# A nanobody interface on a NIPSNAP family protein

The nanobody covers a helix, the adjoining strand and nearby chain ends of a NIPSNAP family protein from an Alphaproteobacteria bacterium. All structures and effects are computed, and none has been confirmed experimentally.

Target sequence: MLYELRTYNAAPGKIDALNARFRDHTCDLFAKHGIGVAGFWINRADPNQLIYICTFQDAAQMESAWATFRDDPDWQKAKGESERDGPLVSSIESVVMDPTDYSTMA

Starting nanobody, numbered sequentially: DVQLQESGGGLVQAGGSLRLSCAASGSDQPFFLRGWWRQAPGKEREFVARISSSGSTKLADSVKGRFTISIDSAENTLALQMNRLKPEDTAVYYCFALGITVYWGQGTQVTVSS

Predicted complex (target, then binder):
Amino acid sequence: MLYELRTYNAAPGKIDALNARFRDHTCDLFAKHGIGVAGFWINRADPNQLIYICTFQDAAQMESAWATFRDDPDWQKAKGESERDGPLVSSIESVVMDPTDYSTMA
Amino acid sequence: DVQLQESGGGLVQAGGSLRLSCAASGSDQPFFLRGWWRQAPGKEREFVARISSSGSTKLADSVKGRFTISIDSAENTLALQMNRLKPEDTAVYYCFALGITVYWGQGTQVTVSS
Repeated sequence: MLYELRTYNAAPGKIDALNARFRDHTCDLFAKHGIGVAGFWINRADPNQLIYICTFQDAAQMESAWATFRDDPDWQKAKGESERDGPLVSSIESVVMDPTDYSTMA
Repeated sequence: DVQLQESGGGLVQAGGSLRLSCAASGSDQPFFLRGWWRQAPGKEREFVARISSSGSTKLADSVKGRFTISIDSAENTLALQMNRLKPEDTAVYYCFALGITVYWGQGTQVTVSS
């Protein structure tokens, strides 16, 4: 199983809208495209950062899952509607990770 | 591994009701979301309904007011109550669970005759 740590830096004043999009739309679409989730967190030191971990079977499935997610008209609609007053996200950082043998999520 | 099994599908006349159930076996992993998608012949899968671990629900506009999603806490089973069924509700209904991995059931056929 492959893990991806994603850090979203919300655009100024947009963290609540970003969380609402995840809660109301993005997680539904993760299920549709076979993207598992380990959890979602707000950085205590920088509450403008939403941090979450996705899961995939392997690197090939990760590539195809993100590709089909990005091209999904349901996602494009949710993104467009939530961003009518500007983008919700300033930047995204990604770290793709393999679990250690002592990890309880392995 | 988790296995999801749907039940309760079948043939029903328009205006009738069905109750779908989805049993989860193989793991007690927590799920963020549990719900239903459907697929009619020749169409892409369509969102129907989901319920979160907090009990918050979302339904597609096409089924709002007719369908209700719930979890039976005593049996830990997901249910979809489908009332006032229409021919356009005809599809294979798939339950899903979103957690560390995404699980899908094999599907149950719902057919609504006019």

Initially, binder Arg50 and Lys58 in CDR2 form salt bridges with target Asp28 on the helix. CDR1 touches both helix and strand, while CDR3 adds nonpolar contacts and backbone hydrogen bonds to target Val37 and Thr55. Each trial modifies the reference, the best design so far, and is compared with it.

## The helix face and strand edge

Trial 1 combines Leu33 to Met in CDR1 with Ile100 to Leu in CDR3, leaving predicted affinity about unchanged. Binder Met33 retains the contacts with target Cys27 and Asp28. Binder Leu100 gains target Met1 but loses the backbone hydrogen bond to Val37.

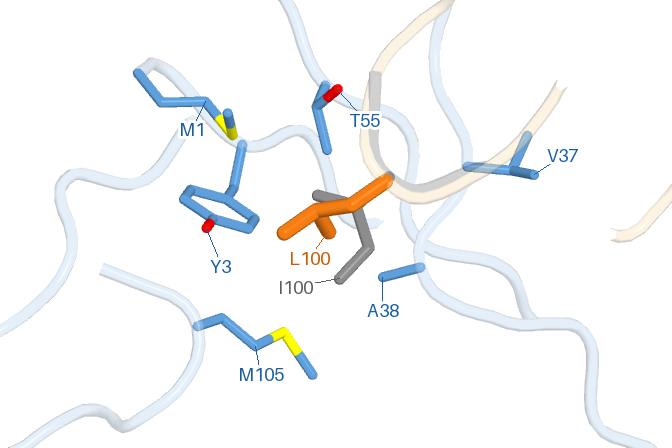
Ile100 to Leu near target Met1, Ala38 and Thr55, with the old side chain gray, the new one orange and target residues blue. Dashes in these pictures mark polar contacts in a single prediction; the discussion ignores those that don't recur across predictions.

In trial 2, the binder with Leu33 to Tyr and Gly99 to Tyr is expected to bind far less avidly than the reference. No reliable complex emerges. Either ring could crowd the interface, particularly where the binder's glycine hydrogen-bonds to target Val37.

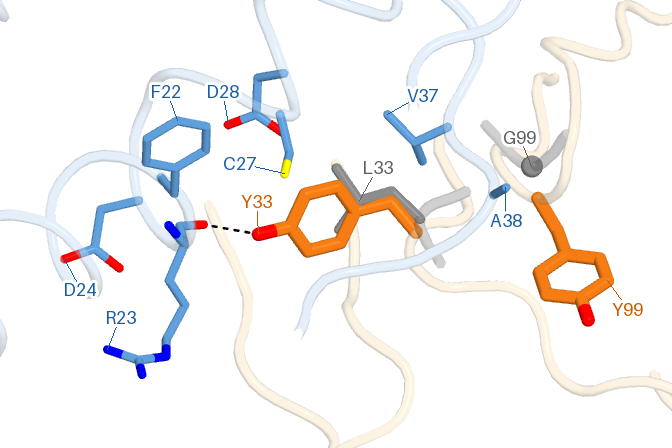
Leu33 to Tyr and Gly99 to Tyr near target Cys27, Asp28 and Val37.

Trial 3 makes Ile100 to Leu alone, which pushes predicted binding upward and becomes the reference. The leucine keeps target Ala38 and Met105 and adds nonpolar contact with Met1 and Thr55, apparently outweighing the lost Val37 hydrogen bond. This suggests that binder Met33 offset the gain in trial 1.

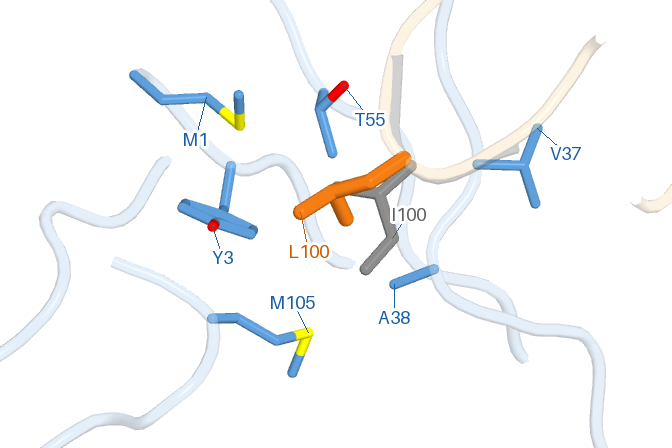
Ile100 to Leu among target Met1, Ala38, Thr55 and Met105.

## CDR3 between helix and strand

The trial 4 variant, Phe96 to Ile with Gly99 to Arg, is predicted to have much lower affinity. Its placement is uncertain. Binder Phe96 normally rests against target Ala31, and its loss may matter, although both large declines so far also put a bulky side chain at binder position 99.

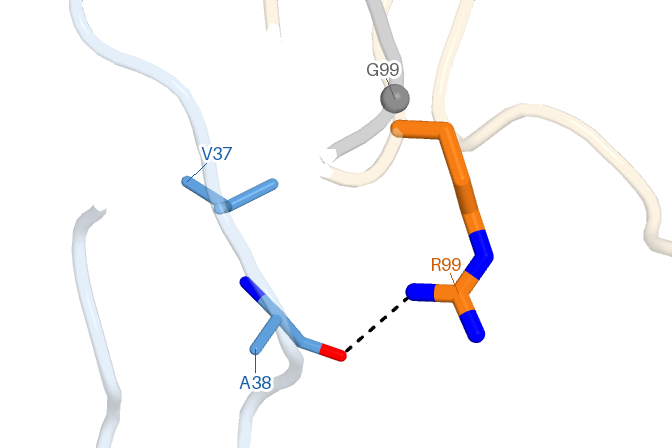
Gly99 to Arg beside target Val37 and Ala38.

Introduced in trial 5, Leu98 to Tyr greatly loosens modelled binding. The leucine sits among target Cys27, Ala31 and Val37. Tyrosine leaves Cys27, reaches Phe30, Ile35 and Gly36, and hydrogen-bonds to the Ile35 backbone. Binder Arg50, Phe96 and Leu100 each lose an interaction, suggesting that the ring displaces its neighbors.

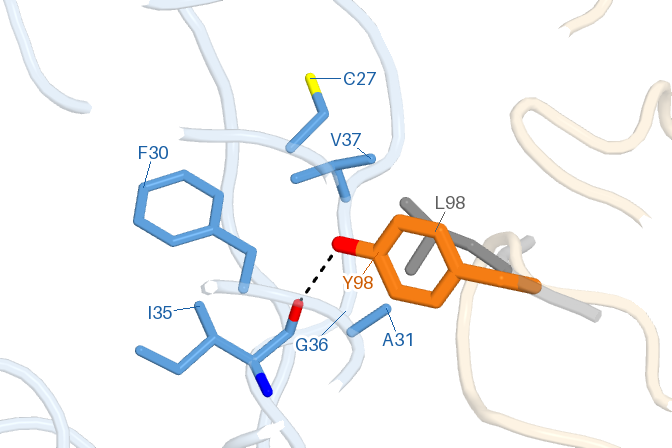
Leu98 to Tyr among target Cys27, Phe30, Ala31, Ile35 and Val37.

For trial 6, Leu100 to Gly with Val102 to Ile, the prediction is sharply reduced binding. The model finds no dependable arrangement. Glycine removes a well-connected nonpolar side chain, while isoleucine adds bulk beside target Ala31 and Gly34, and either could be responsible.

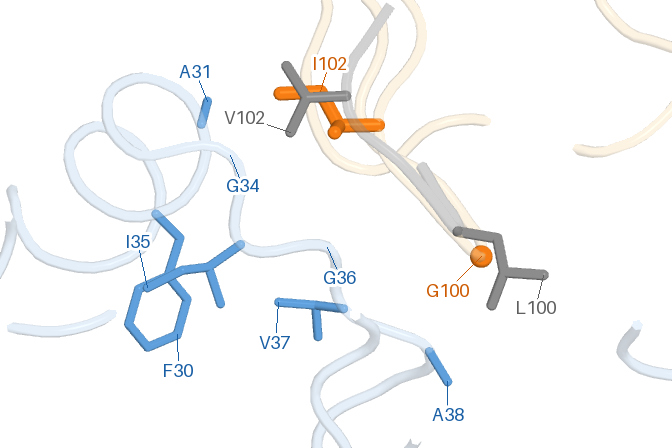
Leu100 to Gly and Val102 to Ile near target Ala31, Gly34 and Ala38.

## Contacts across the three loops

Trial 7 pairs Phe32 to Arg with Lys58 to Ser and lowers predicted affinity severely. The binder cannot be placed with confidence. Arginine brings charge to a nonpolar contact with target Val37 through Phe40, while serine cannot preserve the salt bridge to target Asp28. Their effects are not separable.

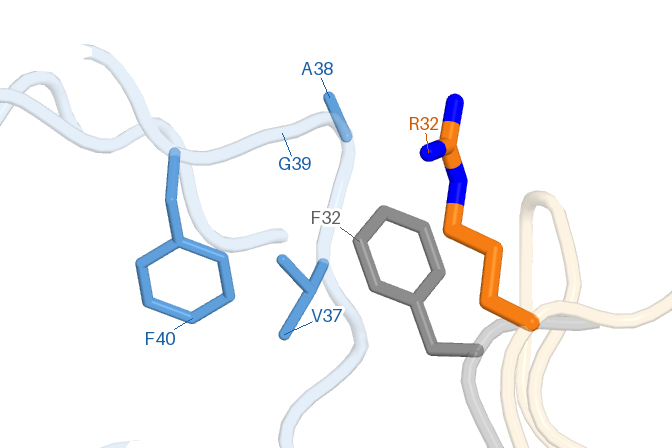
Phe32 to Arg, overlaid on the earlier design's pose, beside target Val37 through Phe40.

With Leu98 to Met in trial 8, the binder should bind less avidly, according to the model. Methionine gains target Phe30 but gives up Val37, and binder Phe32 and Leu100 also lose contacts. Together with the tyrosine result, this suggests that leucine's compact, branched shape suits the gap between helix and strand.

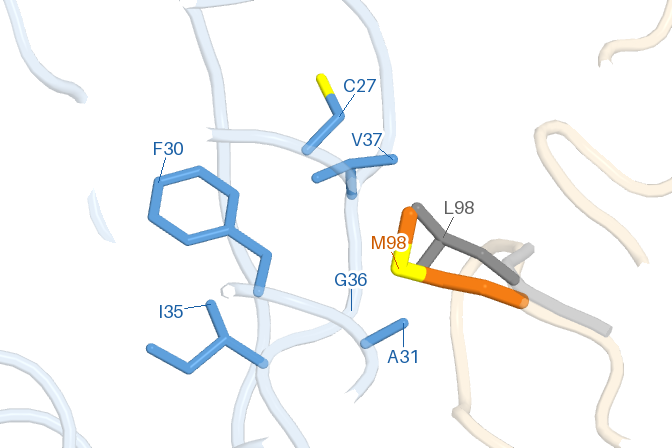
Leu98 to Met among target Cys27, Phe30, Ala31 and Val37.

In trial 9, Leu33 to Pro with Phe96 to Tyr leaves computed binding essentially level. Proline keeps target Cys27 but not Asp28, and tyrosine keeps Ala31. Binder Phe32 loses strand contacts, perhaps balanced by binder Arg50 hydrogen-bonding to target Asp24 and binder Leu98 reaching target Phe30. The reference stands.

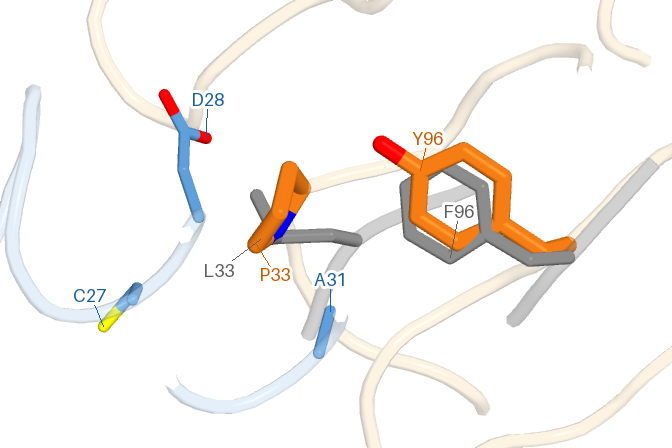
Leu33 to Pro and Phe96 to Tyr near target Cys27, Asp28 and Ala31.

Trial 10, Pro30 to Ala with Thr101 to Met, is predicted to enhance affinity, and both substitutions are carried forward. Binder position 30 has no persistent target contact before or after, position 101 still touches target Met1, and binder Arg50 loses its hydrogen bond to target Arg23. The contacts do not explain the gain, which could reflect better nonpolar fit or altered CDR1 flexibility.

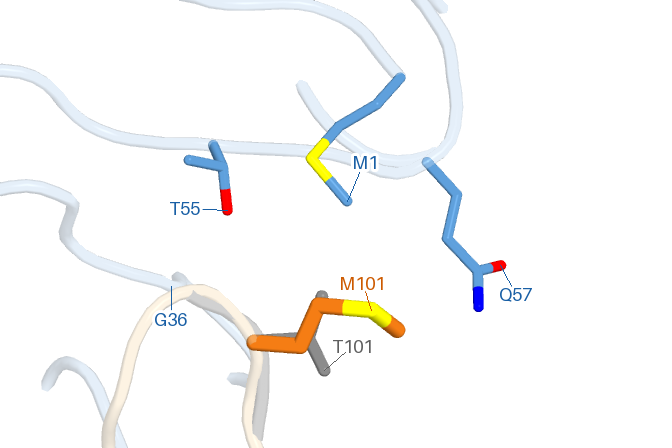
Thr101 to Met near target Met1, Thr55 and Gln57.

Made together in trial 11, Leu100 to Met and Val102 to Ile weaken modelled binding substantially. Methionine trades side-chain contact with target Met1 and Thr55 for Met105, while isoleucine retains Ala31 and Gly34. Binder Ile102 also appears in trial 6, making it suspect, but it is never tested alone.

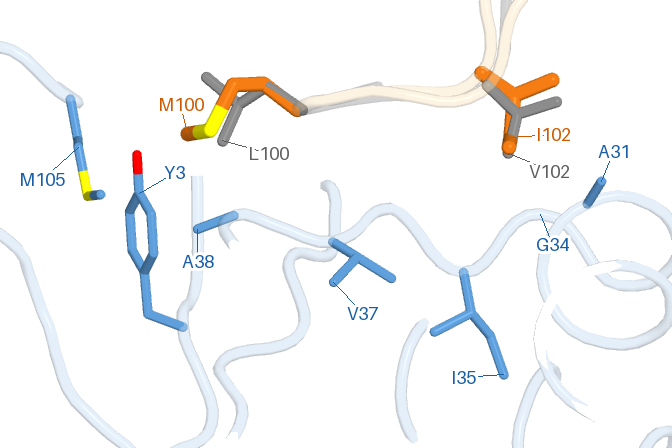
Leu100 to Met and Val102 to Ile near target Ala31, Gly34, Ala38 and Met105.

## CDR1 and its surroundings

The prediction for trial 12, Gln29 to Glu, is essentially unchanged binding. Neither side chain stays in contact with the target, so the added charge probably has little to act on. Glutamine is retained.

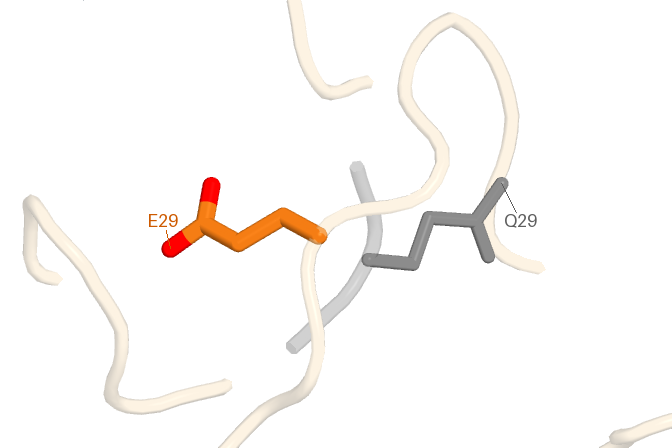
Gln29 to Glu, with no target residue close enough to draw.

In trial 13, Phe32 to Met keeps predicted affinity about the same and is not adopted. Methionine leaves target Val37 and Gly39, retains Phe40 and reaches Cys27, while binder Leu98 gains target Gly36. An aromatic ring therefore appears dispensable here.

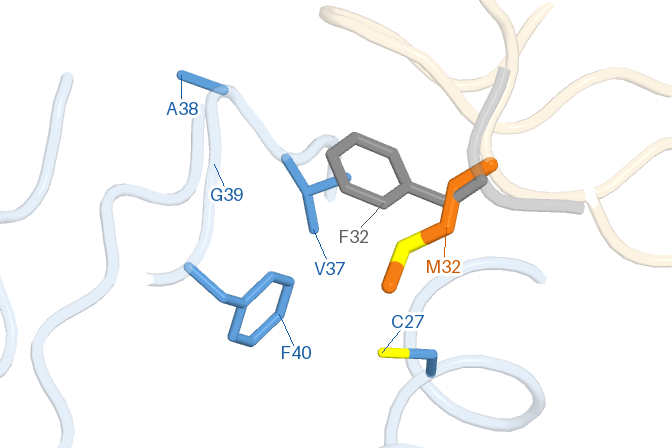
Phe32 to Met near target Cys27, Val37 and Phe40.

The trial 14 binder, with Phe32 to Val, is expected to bind more avidly and becomes the reference. Valine gives up target Val37, Gly39 and Phe40 and touches only Cys27. Fewer contacts do not explain an improvement, but a short side chain may settle against the helix more easily than phenylalanine or methionine.

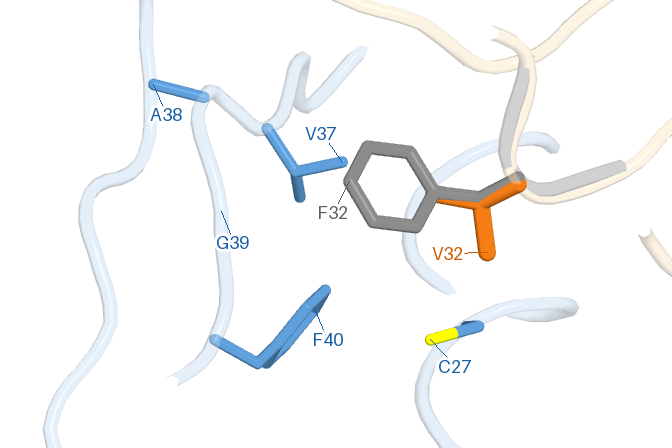
Phe32 to Val near target Cys27, Val37 and Phe40.

## CDR3 at the target's N-terminus

In trial 15, Leu100 to Val with Met101 to Asn moves predicted binding downward. Valine restores the backbone hydrogen bond to target Val37 but loses side-chain contact with Met1 and Thr55. The polar asparagine only grazes target Met1, Gly36 and Thr55. Reduced nonpolar coverage of Met1, from either substitution, is a plausible cause.

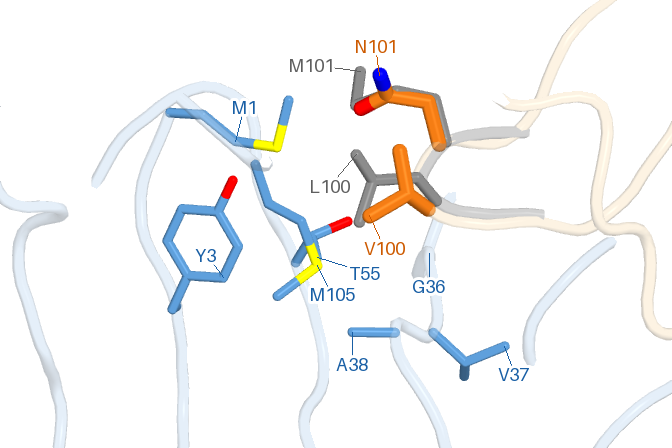
Leu100 to Val and Met101 to Asn near target Met1, Ala38 and Thr55.

Trial 16, the reversion Leu100 to Ile, is predicted to preserve affinity, so leucine stays. Isoleucine loses target Met1, keeps Ala38 and Thr55, and regains the Val37 hydrogen bond. Leucine's advantage in trial 3 thus seems to depend on the surrounding binder sequence.

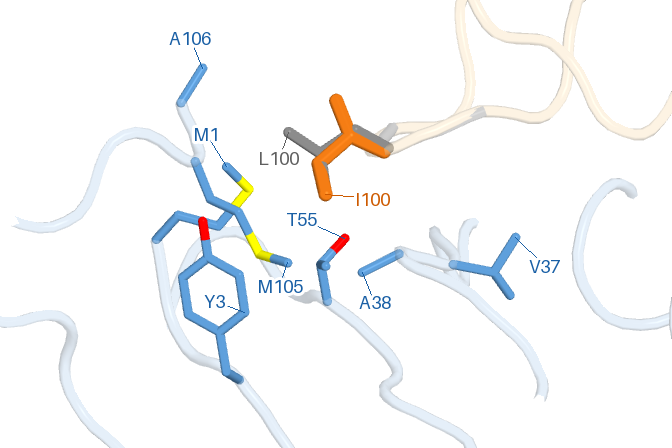
Leu100 to Ile among target Met1, Val37, Ala38 and Thr55.

## What the target favors

The best design comes from trial 14 and carries Pro30 to Ala, Phe32 to Val, Ile100 to Leu and Thr101 to Met. Its interface is confidently modelled, and its predicted binding far exceeds that of the starting nanobody.

Final sequence: DVQLQESGGGLVQAGGSLRLSCAASGSDQAFVLRGWWRQAPGKEREFVARISSSGSTKLADSVKGRFTISIDSAENTLALQMNRLKPEDTAVYYCFALGLMVYWGQGTQVTVSS

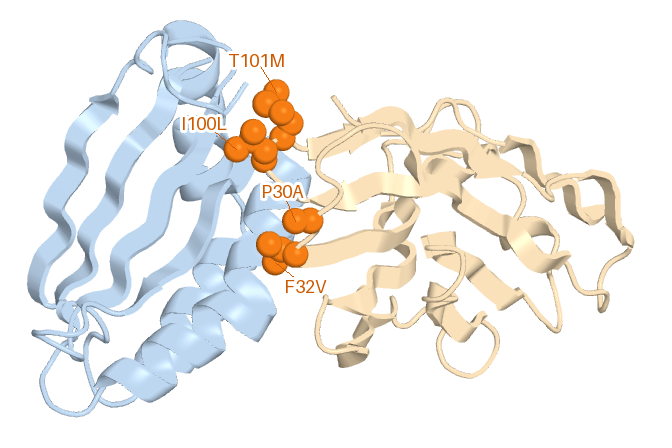
The final complex, with the target pale blue, the binder pale orange and side chains that differ from the start as orange spheres.

The predictions favor closely fitted nonpolar side chains: binder Leu98 among target Cys27, Ala31 and Val37, a small Val32 against Cys27, and leucine or isoleucine at 100 against Ala38 and Thr55. Binder Met101 covers target Met1, although its benefit is not isolated. The best design also retains Leu33, Trp37 and Phe96 along the helix, and positive Arg50 and Lys58 opposite target Asp28.

The predictions most clearly disfavor tyrosine or methionine at binder position 98. On the weaker evidence of paired substitutions, they favor keeping Gly99 against the target's Val37 backbone and Val102 beside Ala31 and Gly34, and avoiding arginine at 32, loss of Lys58, and glycine, valine or methionine at 100. Overall, fit appears to matter more than additional contacts.